Interviewer: The target is a GNAT family protein from Alphaproteobacteria.

Target sequence: MTKSKIPPSVPTLTTSRLTLRAPKPEDAYERHRLGRDPEIILMFGYEAGNFGEYEIKAAQNWIENLSQHPCAWVIEHDEKFIGELRFDAIDAYDRRARLATGIYAADKLGQGFGREAIKAALQHAFTAMNLHRISLRVIDYNERAIRCYKSVGFVEEGRERETALIQGQWRDDLIMGLLDREFLSEDNT

Starting binder: VKLDVPGASRERLEAIVKDAKELVARGFNRRGDDYMVAERLNDRHNMTVEEYAFALRVLKELR

In silico complex, binder last:
Amino acid sequence: MTKSKIPPSVPTLTTSRLTLRAPKPEDAYERHRLGRDPEIILMFGYEAGNFGEYEIKAAQNWIENLSQHPCAWVIEHDEKFIGELRFDAIDAYDRRARLATGIYAADKLGQGFGREAIKAALQHAFTAMNLHRISLRVIDYNERAIRCYKSVGFVEEGRERETALIQGQWRDDLIMGLLDREFLSEDNT
Amino acid sequence: VKLDVPGASRERLEAIVKDAKELVARGFNRRGDDYMVAERLNDRHNMTVEEYAFALRVLKELR
């Protein structure tokens, strides 16, 4: 195994409208321009008030560390950064990972880009990566994301009740999962 | 996690670790997104790239 020769990078994945590619330093500028939109941050399960002013250095730090992640893509539409997608906690023995993804460009929400990106990444995960199971967590009020995950075939497997205090209200996390045979058989029809 | 980061004192790294533990104890790393916690730590500590990476390693071990 070559540990120090060249950092691992993800392959570029293409869809009808999107490119999923390895992060590059220039992505920090568009990430910074998009900022921390309070409505988007809330859908990730956080309050914008928990963060200070969003500086270019923070975006640069984020992109640099994301580029070192074993399996992370920038989502690109019309040659511009709009978000990211990654597989965390990859377990090669149990053949599973956890999906984390988000669109940071508010004007790109509600257009099926998240679903399109997720399907491309899952195709890669279940074939090239030989994974069996992908899981995720999503905050209960993020109805758009929950509908998106269900439309891809994710099944609710559990609920961590009152796990988050957000805007003075206790909120649940949904736990969802998807198996290789569920995703691949549907797409092969 | 080693407390040895170029350009950072042991006292500074211990402060970052302490804050990371407090954020995790409050559930700020919910949904397993260590990057959101690292962003909050970065706002507090104005971290270098190396300190940011250190914070991510700390958070991985706290999960």
């Amino acid at each position: 195994m070559t540990k120090s020769k060249i950092p691992p990078s993800v392959p570029t994945l293409t869809t009808s409208r999107l490119t999923l590619r390895a992060p590059k330093p220039e992505d920090a500028y568009e990430r910074h321009r998009l900022g921390r939109d309070p409505e988007i941050i809330l859908m990730f399960g956080y309050e914008a008030g928990n963060f200070g002013e969003y500086e270019i250095k923070a975006a640069q730090n984020w992109i640099e560390n994301l580029s070192q992640h074993p399996c992370a893509w920038v989502i690109e539409h019309d040659e511009k950064f709009i978000g990211e997608l990654r597989f965390d906690a990859i377990d090669a023995y149990d053949r599973r990972a956890r999906l984390a993804t988000g669109i940071y460009a508010a004007d790109k929400l509600g257009q099926g880009f998240g679903r399109e990106a997720i399907k491309a990444a899952l195709q890669h995960a279940f074939t090239a990566m030989n994974l069996h199971r992908i899981s995720l967590r999503v905050i209960d009020y993020n109805e758009r994301a929950i509908r998106c995950y269900k439309s891809v075939g994710f099944v609710e497997e559990g609920r961590e009740r009152e796990t988050a205090l957000i805007q003075g209200q206790w909120r649940d996390d949904l736990i969802m999962g998807l198996l290789d045979r569920e995703f691949l058989s549907e797409d092969n029809t | 996690v080693k407390l040895d980061v170029p350009g950072a004192s042991r006292e500074r790294l211990e402060a970052i670790v302490k804050d990371a533990k407090e954020l995790v104890a409050r559930g700020f790393n919910r949904r397993g997104d260590d990057y959101m916690v690292a962003e909050r730590l970065n706002d507090r500590h104005n971290m270098t790239v190396e300190e940011y990476a250190f914070a991510l390693r700390v958070l991985k071990e706290l999960r």

All structures and binding effects here are computed predictions, not experimental measurements.

What happens with R30H/E39A in the binder?

Designer: Arg30 touches target Ala164 and hydrogen-bonds through its backbone to target Tyr46, while Glu39 pairs with target Arg36 and rests against Phe51. The variant is predicted to impair binding severely. No reliable pose emerges; losing the salt bridge may contribute.

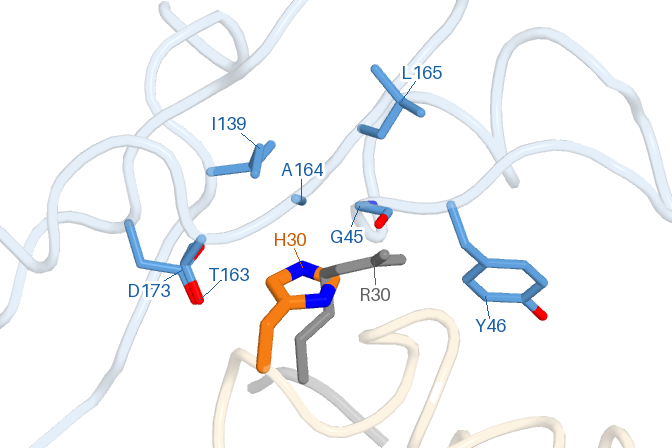
R30H near target Tyr46 and Ala164, with the old side chain gray, the new one orange and target residues blue. Throughout, dashed lines are the polar contacts of just the one model drawn; the description keeps to bonds found in a majority of the models.

Interviewer: What about R40D/R63P?

Designer: Arg40 lies against target Asn50 and Phe51, hydrogen-bonding to the Asn50 backbone. Arg63 sits near a like charge, target Arg98. Predicted binding is much weaker, with no dependable pose. A short, charged aspartate may cover the aromatic ring poorly.

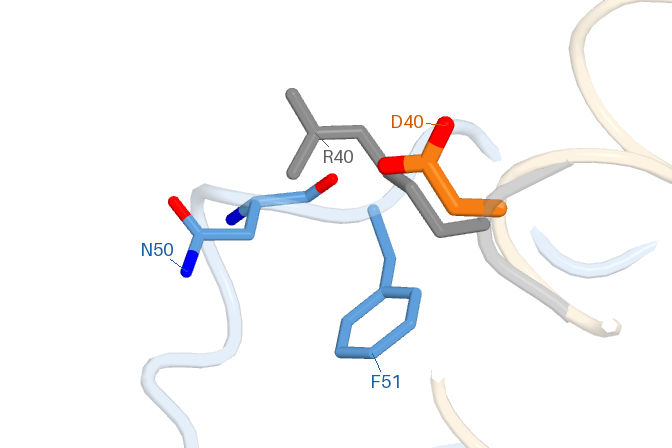
R40D beside target Asn50 and Phe51.

Interviewer: And N29F/R30Y?

Designer: In this binder loop, Asn29 grazes target Tyr46, and Arg30 touches Tyr46 and Ala164. The pair is predicted to be very harmful. The binder's placement becomes uncertain, perhaps because two rings crowd the loop.

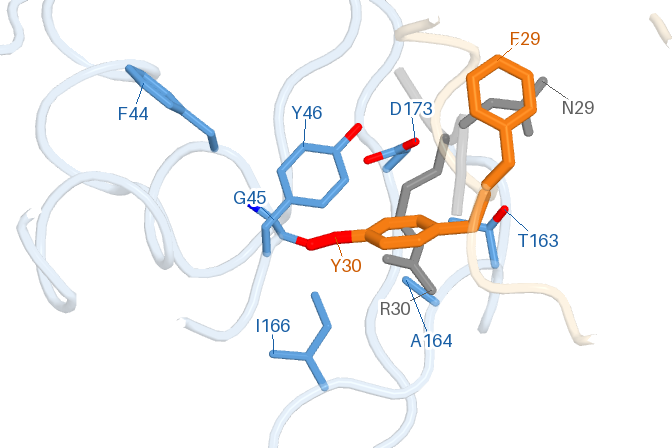
N29F/R30Y near target Tyr46 and Ala164.

Interviewer: How does R40M/M47L fare?

Designer: Arg40 contacts target Asn50 and Phe51, and Met47's backbone bonds to target Asn61. This variant is predicted to improve binding and becomes the working design. Met40 gives up a hydrogen bond but adds contact with target Tyr46, and Leu47's backbone now bonds to target Lys57 too. Flexible, nonpolar methionine plausibly suits the aromatic patch, though either mutation could be responsible.

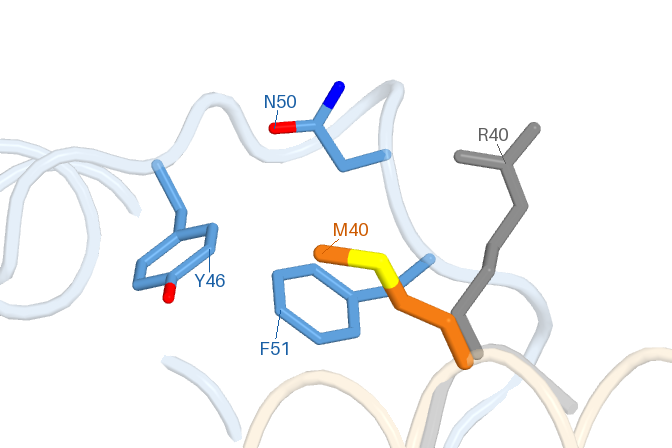
R40M beside target Tyr46, Asn50 and Phe51.

Interviewer: What does R30H/Y35E/E39A/M40V do?

Designer: Arg30 now lies against target Thr163 and Ala164. On the second helix, Tyr35 contacts target Trp62, Leu66, His69 and Arg86, Glu39 pairs with Arg36, and Met40 covers Tyr46, Asn50 and Phe51. The set is predicted to diminish binding greatly. His30 keeps its neighbors, but Glu35 retains only Arg86, Ala39 loses the salt bridge and Val40 misses Tyr46. The helix probably loses too much contact.

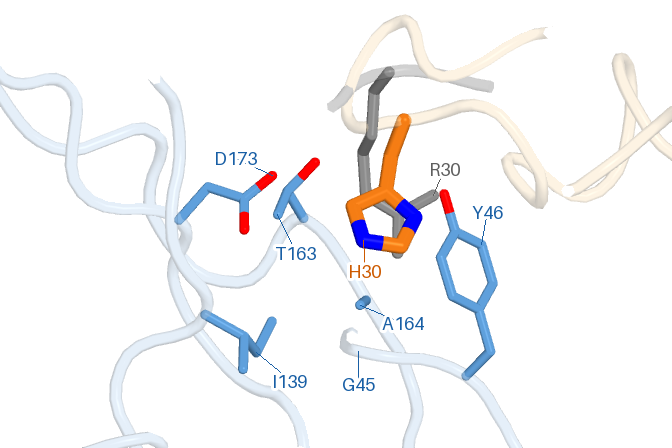
R30H near target Thr163 and Ala164.

Interviewer: What of D43Q/N46W?

Designer: Asp43 forms a salt bridge with target Arg36 and bonds to the Gly52 backbone. The binder's Asn46 hydrogen-bonds to target Lys57. Predicted binding is far weaker, without a trustworthy pose. Glutamine removes the charge and tryptophan adds bulk, and either could disrupt these polar contacts.

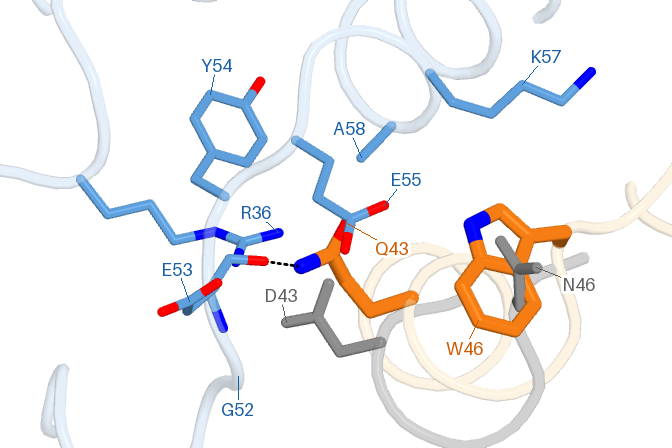
D43Q/N46W near target Arg36, Gly52 and Lys57.

Interviewer: Suppose the mutations are F28I/R30W/R31A/E39F.

Designer: Phe28 touches target Tyr46 and Asn50, and Arg30 touches Thr163 and Ala164. Arg31 bonds to the backbone of target Phe44 and Gly45, lies along Arg137 and pairs with Asp173; Glu39 pairs with target Arg36. The combination is predicted to impair binding sharply. No pose is well defined, possibly because both salt bridges go at once.

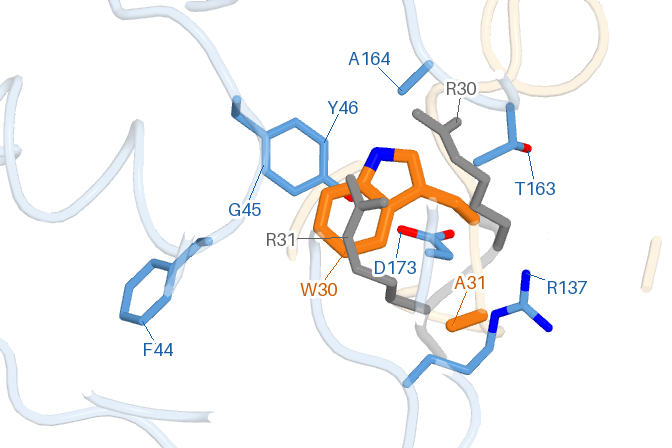
R30W/R31A laid onto the earlier design's pose, near target Arg137, Ala164 and Asp173.

Interviewer: And G32Y/Y52L?

Designer: Gly32 only brushes target Asp88 and Arg98, while Tyr52, on the third helix, rests against target Asn61, Trp62 and Asn65. This is predicted to be highly harmful, leaving no convincing pose. The loop may need glycine's flexibility, or leucine may not replace the ring's broad surface.

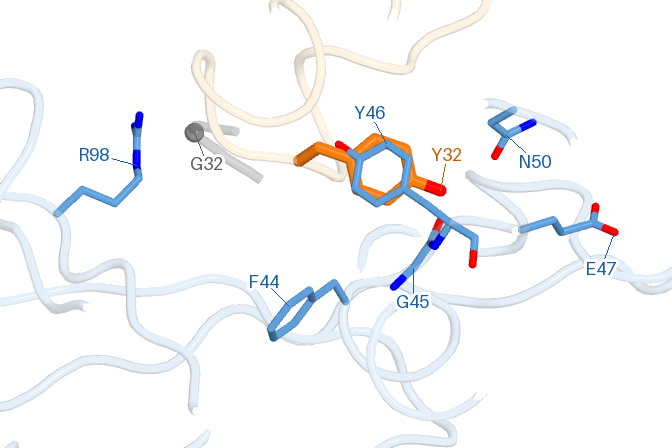
G32Y laid onto the earlier design's pose, near target Phe44, Tyr46 and Arg98.

Interviewer: How about R30E/Y35F/L47V/L56I?

Designer: Arg30 touches target Thr163 and Ala164, and Tyr35 sits by target Trp62 and Arg86. Leu47's backbone bonds to target Lys57 and Asn61, and Leu56 meets Asn65. Predicted binding is much weaker. There is no reliable pose to explain why, though Glu30 reverses a charge near target Asp173.

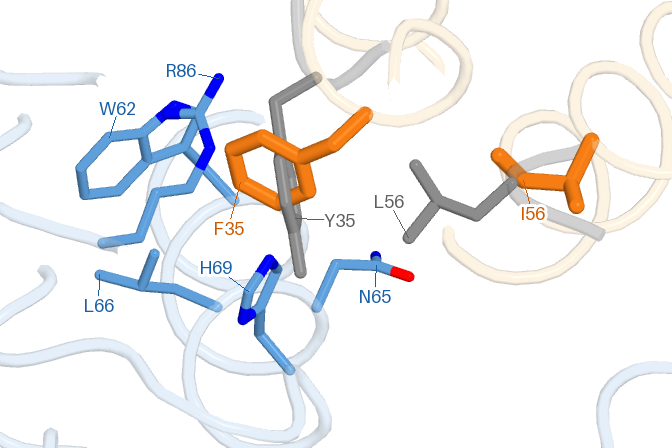
Y35F/L56I near target Trp62, Asn65 and Arg86.

Interviewer: What comes of R30K/R31L/M36Q/Y52F?

Designer: The arginines contact the target around Ala164 and Asp173. Met36 nestles against target Phe44, Tyr46 and Phe51, and Tyr52 against Asn61, Trp62 and Asn65. These mutations are predicted to diminish binding drastically, and the pose is uncertain. Polar glutamine among aromatic rings is one possible cause.

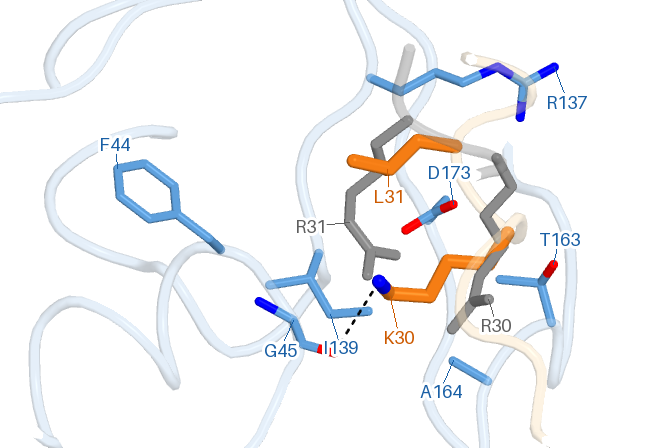
R30K/R31L near target Arg137, Ala164 and Asp173.

Interviewer: And Y35V/A53T?

Designer: Tyr35 spans target Trp62, Leu66, His69 and Arg86, whereas Ala53 hardly reaches target Asn65. The pair is predicted to be very harmful. Val35 only skims Trp62 and Arg86, and Thr53 makes no lasting contact. Both branch close to the backbone, which may strain their helices.

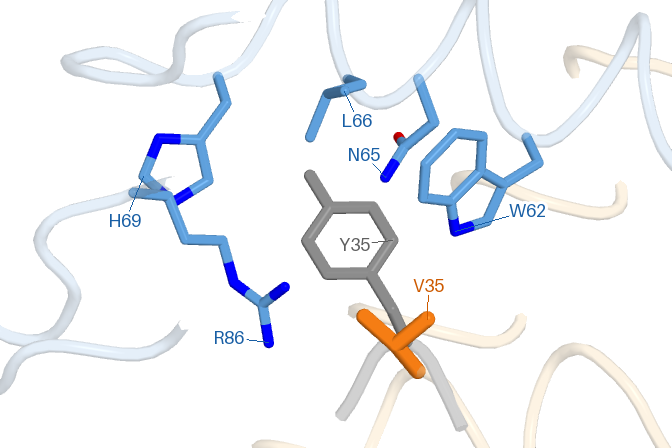
Y35V near target Trp62, Leu66, His69 and Arg86.

Interviewer: What happens with Y35S/E39Q?

Designer: Tyr35 has those same partners, and Glu39 contacts target Arg36 and Phe51. The variant is predicted to be harmless, with binding about unchanged, and the working design stays. Ser35 makes little contact, but Gln39 hydrogen-bonds to Arg36, keeps Phe51 and reaches target Trp62, perhaps compensating. So neither that tyrosine nor the charge at 39 appears indispensable.

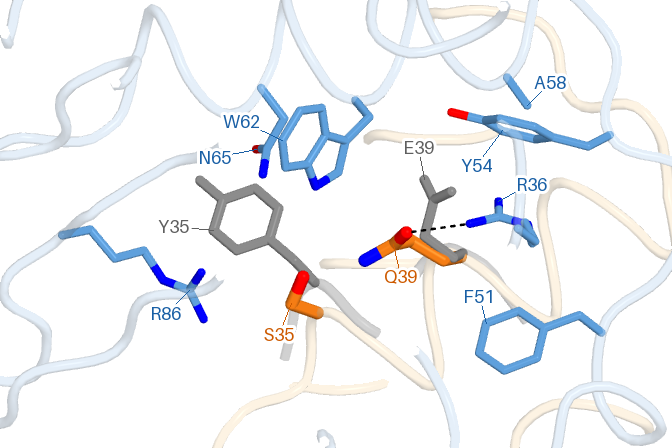
Y35S/E39Q near target Arg36, Phe51 and Trp62.

Interviewer: What about F28K/R31P/D33M/E39D?

Designer: Phe28 touches target Tyr46 and Asn50. Arg31 contacts target Phe44, Gly45, Arg137 and Asp173, while Asp33 and Glu39 pair with target Arg86 and Arg36, respectively. Together the mutations are predicted to boost binding, giving a new working design. Lys28 keeps the backbone bond to Tyr46, Pro31 rests on Arg137, Met33 meets Phe44 and Tyr46, and Asp39 preserves its salt bridge. The binder's Arg30 takes over the bonds to Phe44 and Asp173. That handover and the added nonpolar contact may explain the gain, though no mutation is isolated.

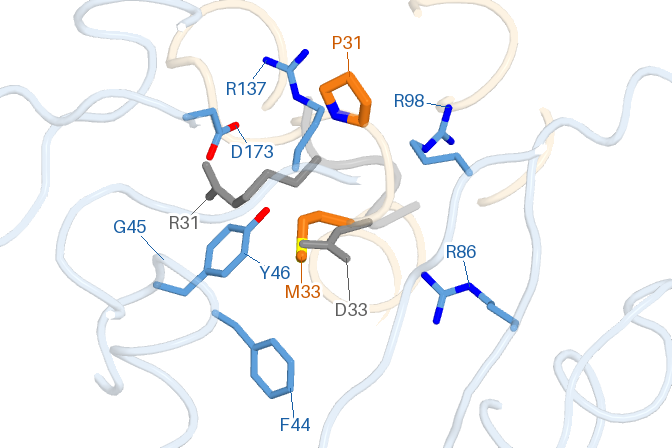
R31P/D33M near target Phe44, Tyr46, Arg86 and Arg137.

Interviewer: How does R30S/P31H/V49L/Y52H do?

Designer: Arg30 holds target Phe44 and Asp173, and Pro31 touches Arg137. Val49 meets target Glu64, and Tyr52 meets Asn61, Trp62 and Asn65. Predicted binding is far weaker, with no credible pose. Serine cannot replace the salt bridge to Asp173, which may be part of the reason.

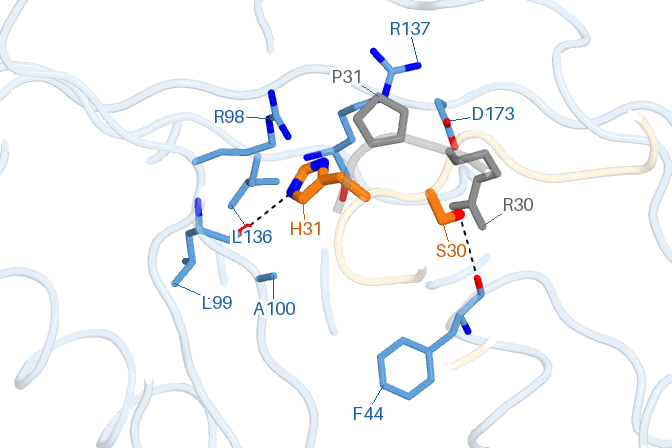
R30S/P31H near target Phe44, Arg137 and Asp173.

Interviewer: And N29L/A53G?

Designer: Asn29 has no persistent target contact, and Ala53 just grazes target Asn65. The pair is predicted to be helpful and is carried forward. Leu29 and Gly53 add no contacts themselves, although the binder's Val49 gains one with target Asn61. The contacts do not really explain the improvement.

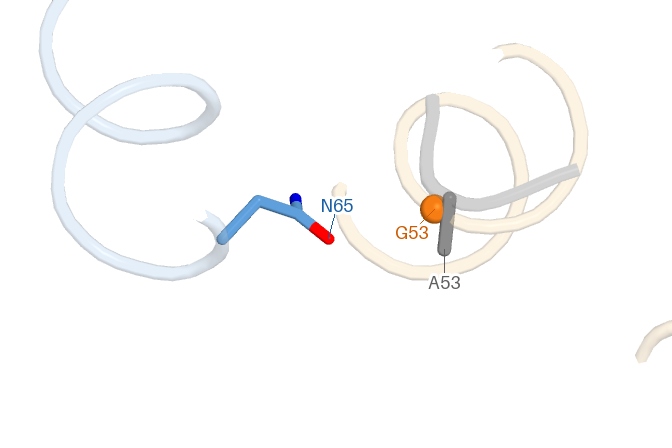
A53G beside target Asn65.

Interviewer: Which design is best overall?

Designer: That one, combining F28K/N29L/R31P/D33M/E39D/R40M/M47L/A53G. Its predicted binding is much stronger than the starting binder's, and its interface is modelled with confidence.

Final binder: VKLDVPGASRERLEAIVKDAKELVARGKLRPGMDYMVADMLNDRHNLTVEEYGFALRVLKELR

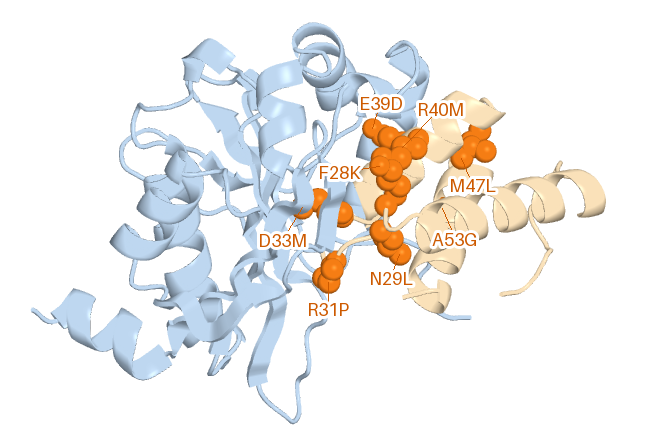
The final complex, with the target pale blue, the binder pale orange and side chains that differ from the start as orange spheres.

Interviewer: What does this target want from a binder?

Designer: The predictions favor flexible nonpolar side chains, here methionines at binder positions 33, 36 and 40, over the target's aromatic Phe44, Tyr46 and Phe51. Target Arg36 suits acidic partners at binder positions 39 and 43, although glutamine at 39 is tolerated alongside Ser35.

In the binder's loop, they favor Arg30 reaching target Asp173, with Pro31 against target Arg137 and glycine at 32. Binder Tyr35 and Tyr52 cover the target helix around Trp62, while Asn42 and the backbone at 47 hydrogen-bond to target Asn61.

They disfavor replacing Arg30 or Tyr52, putting alanine or phenylalanine at 39, using aspartate or valine at 40, and introducing branched residues at 35 and 53 together. Every variant changes several positions, so these preferences are inferences from combinations.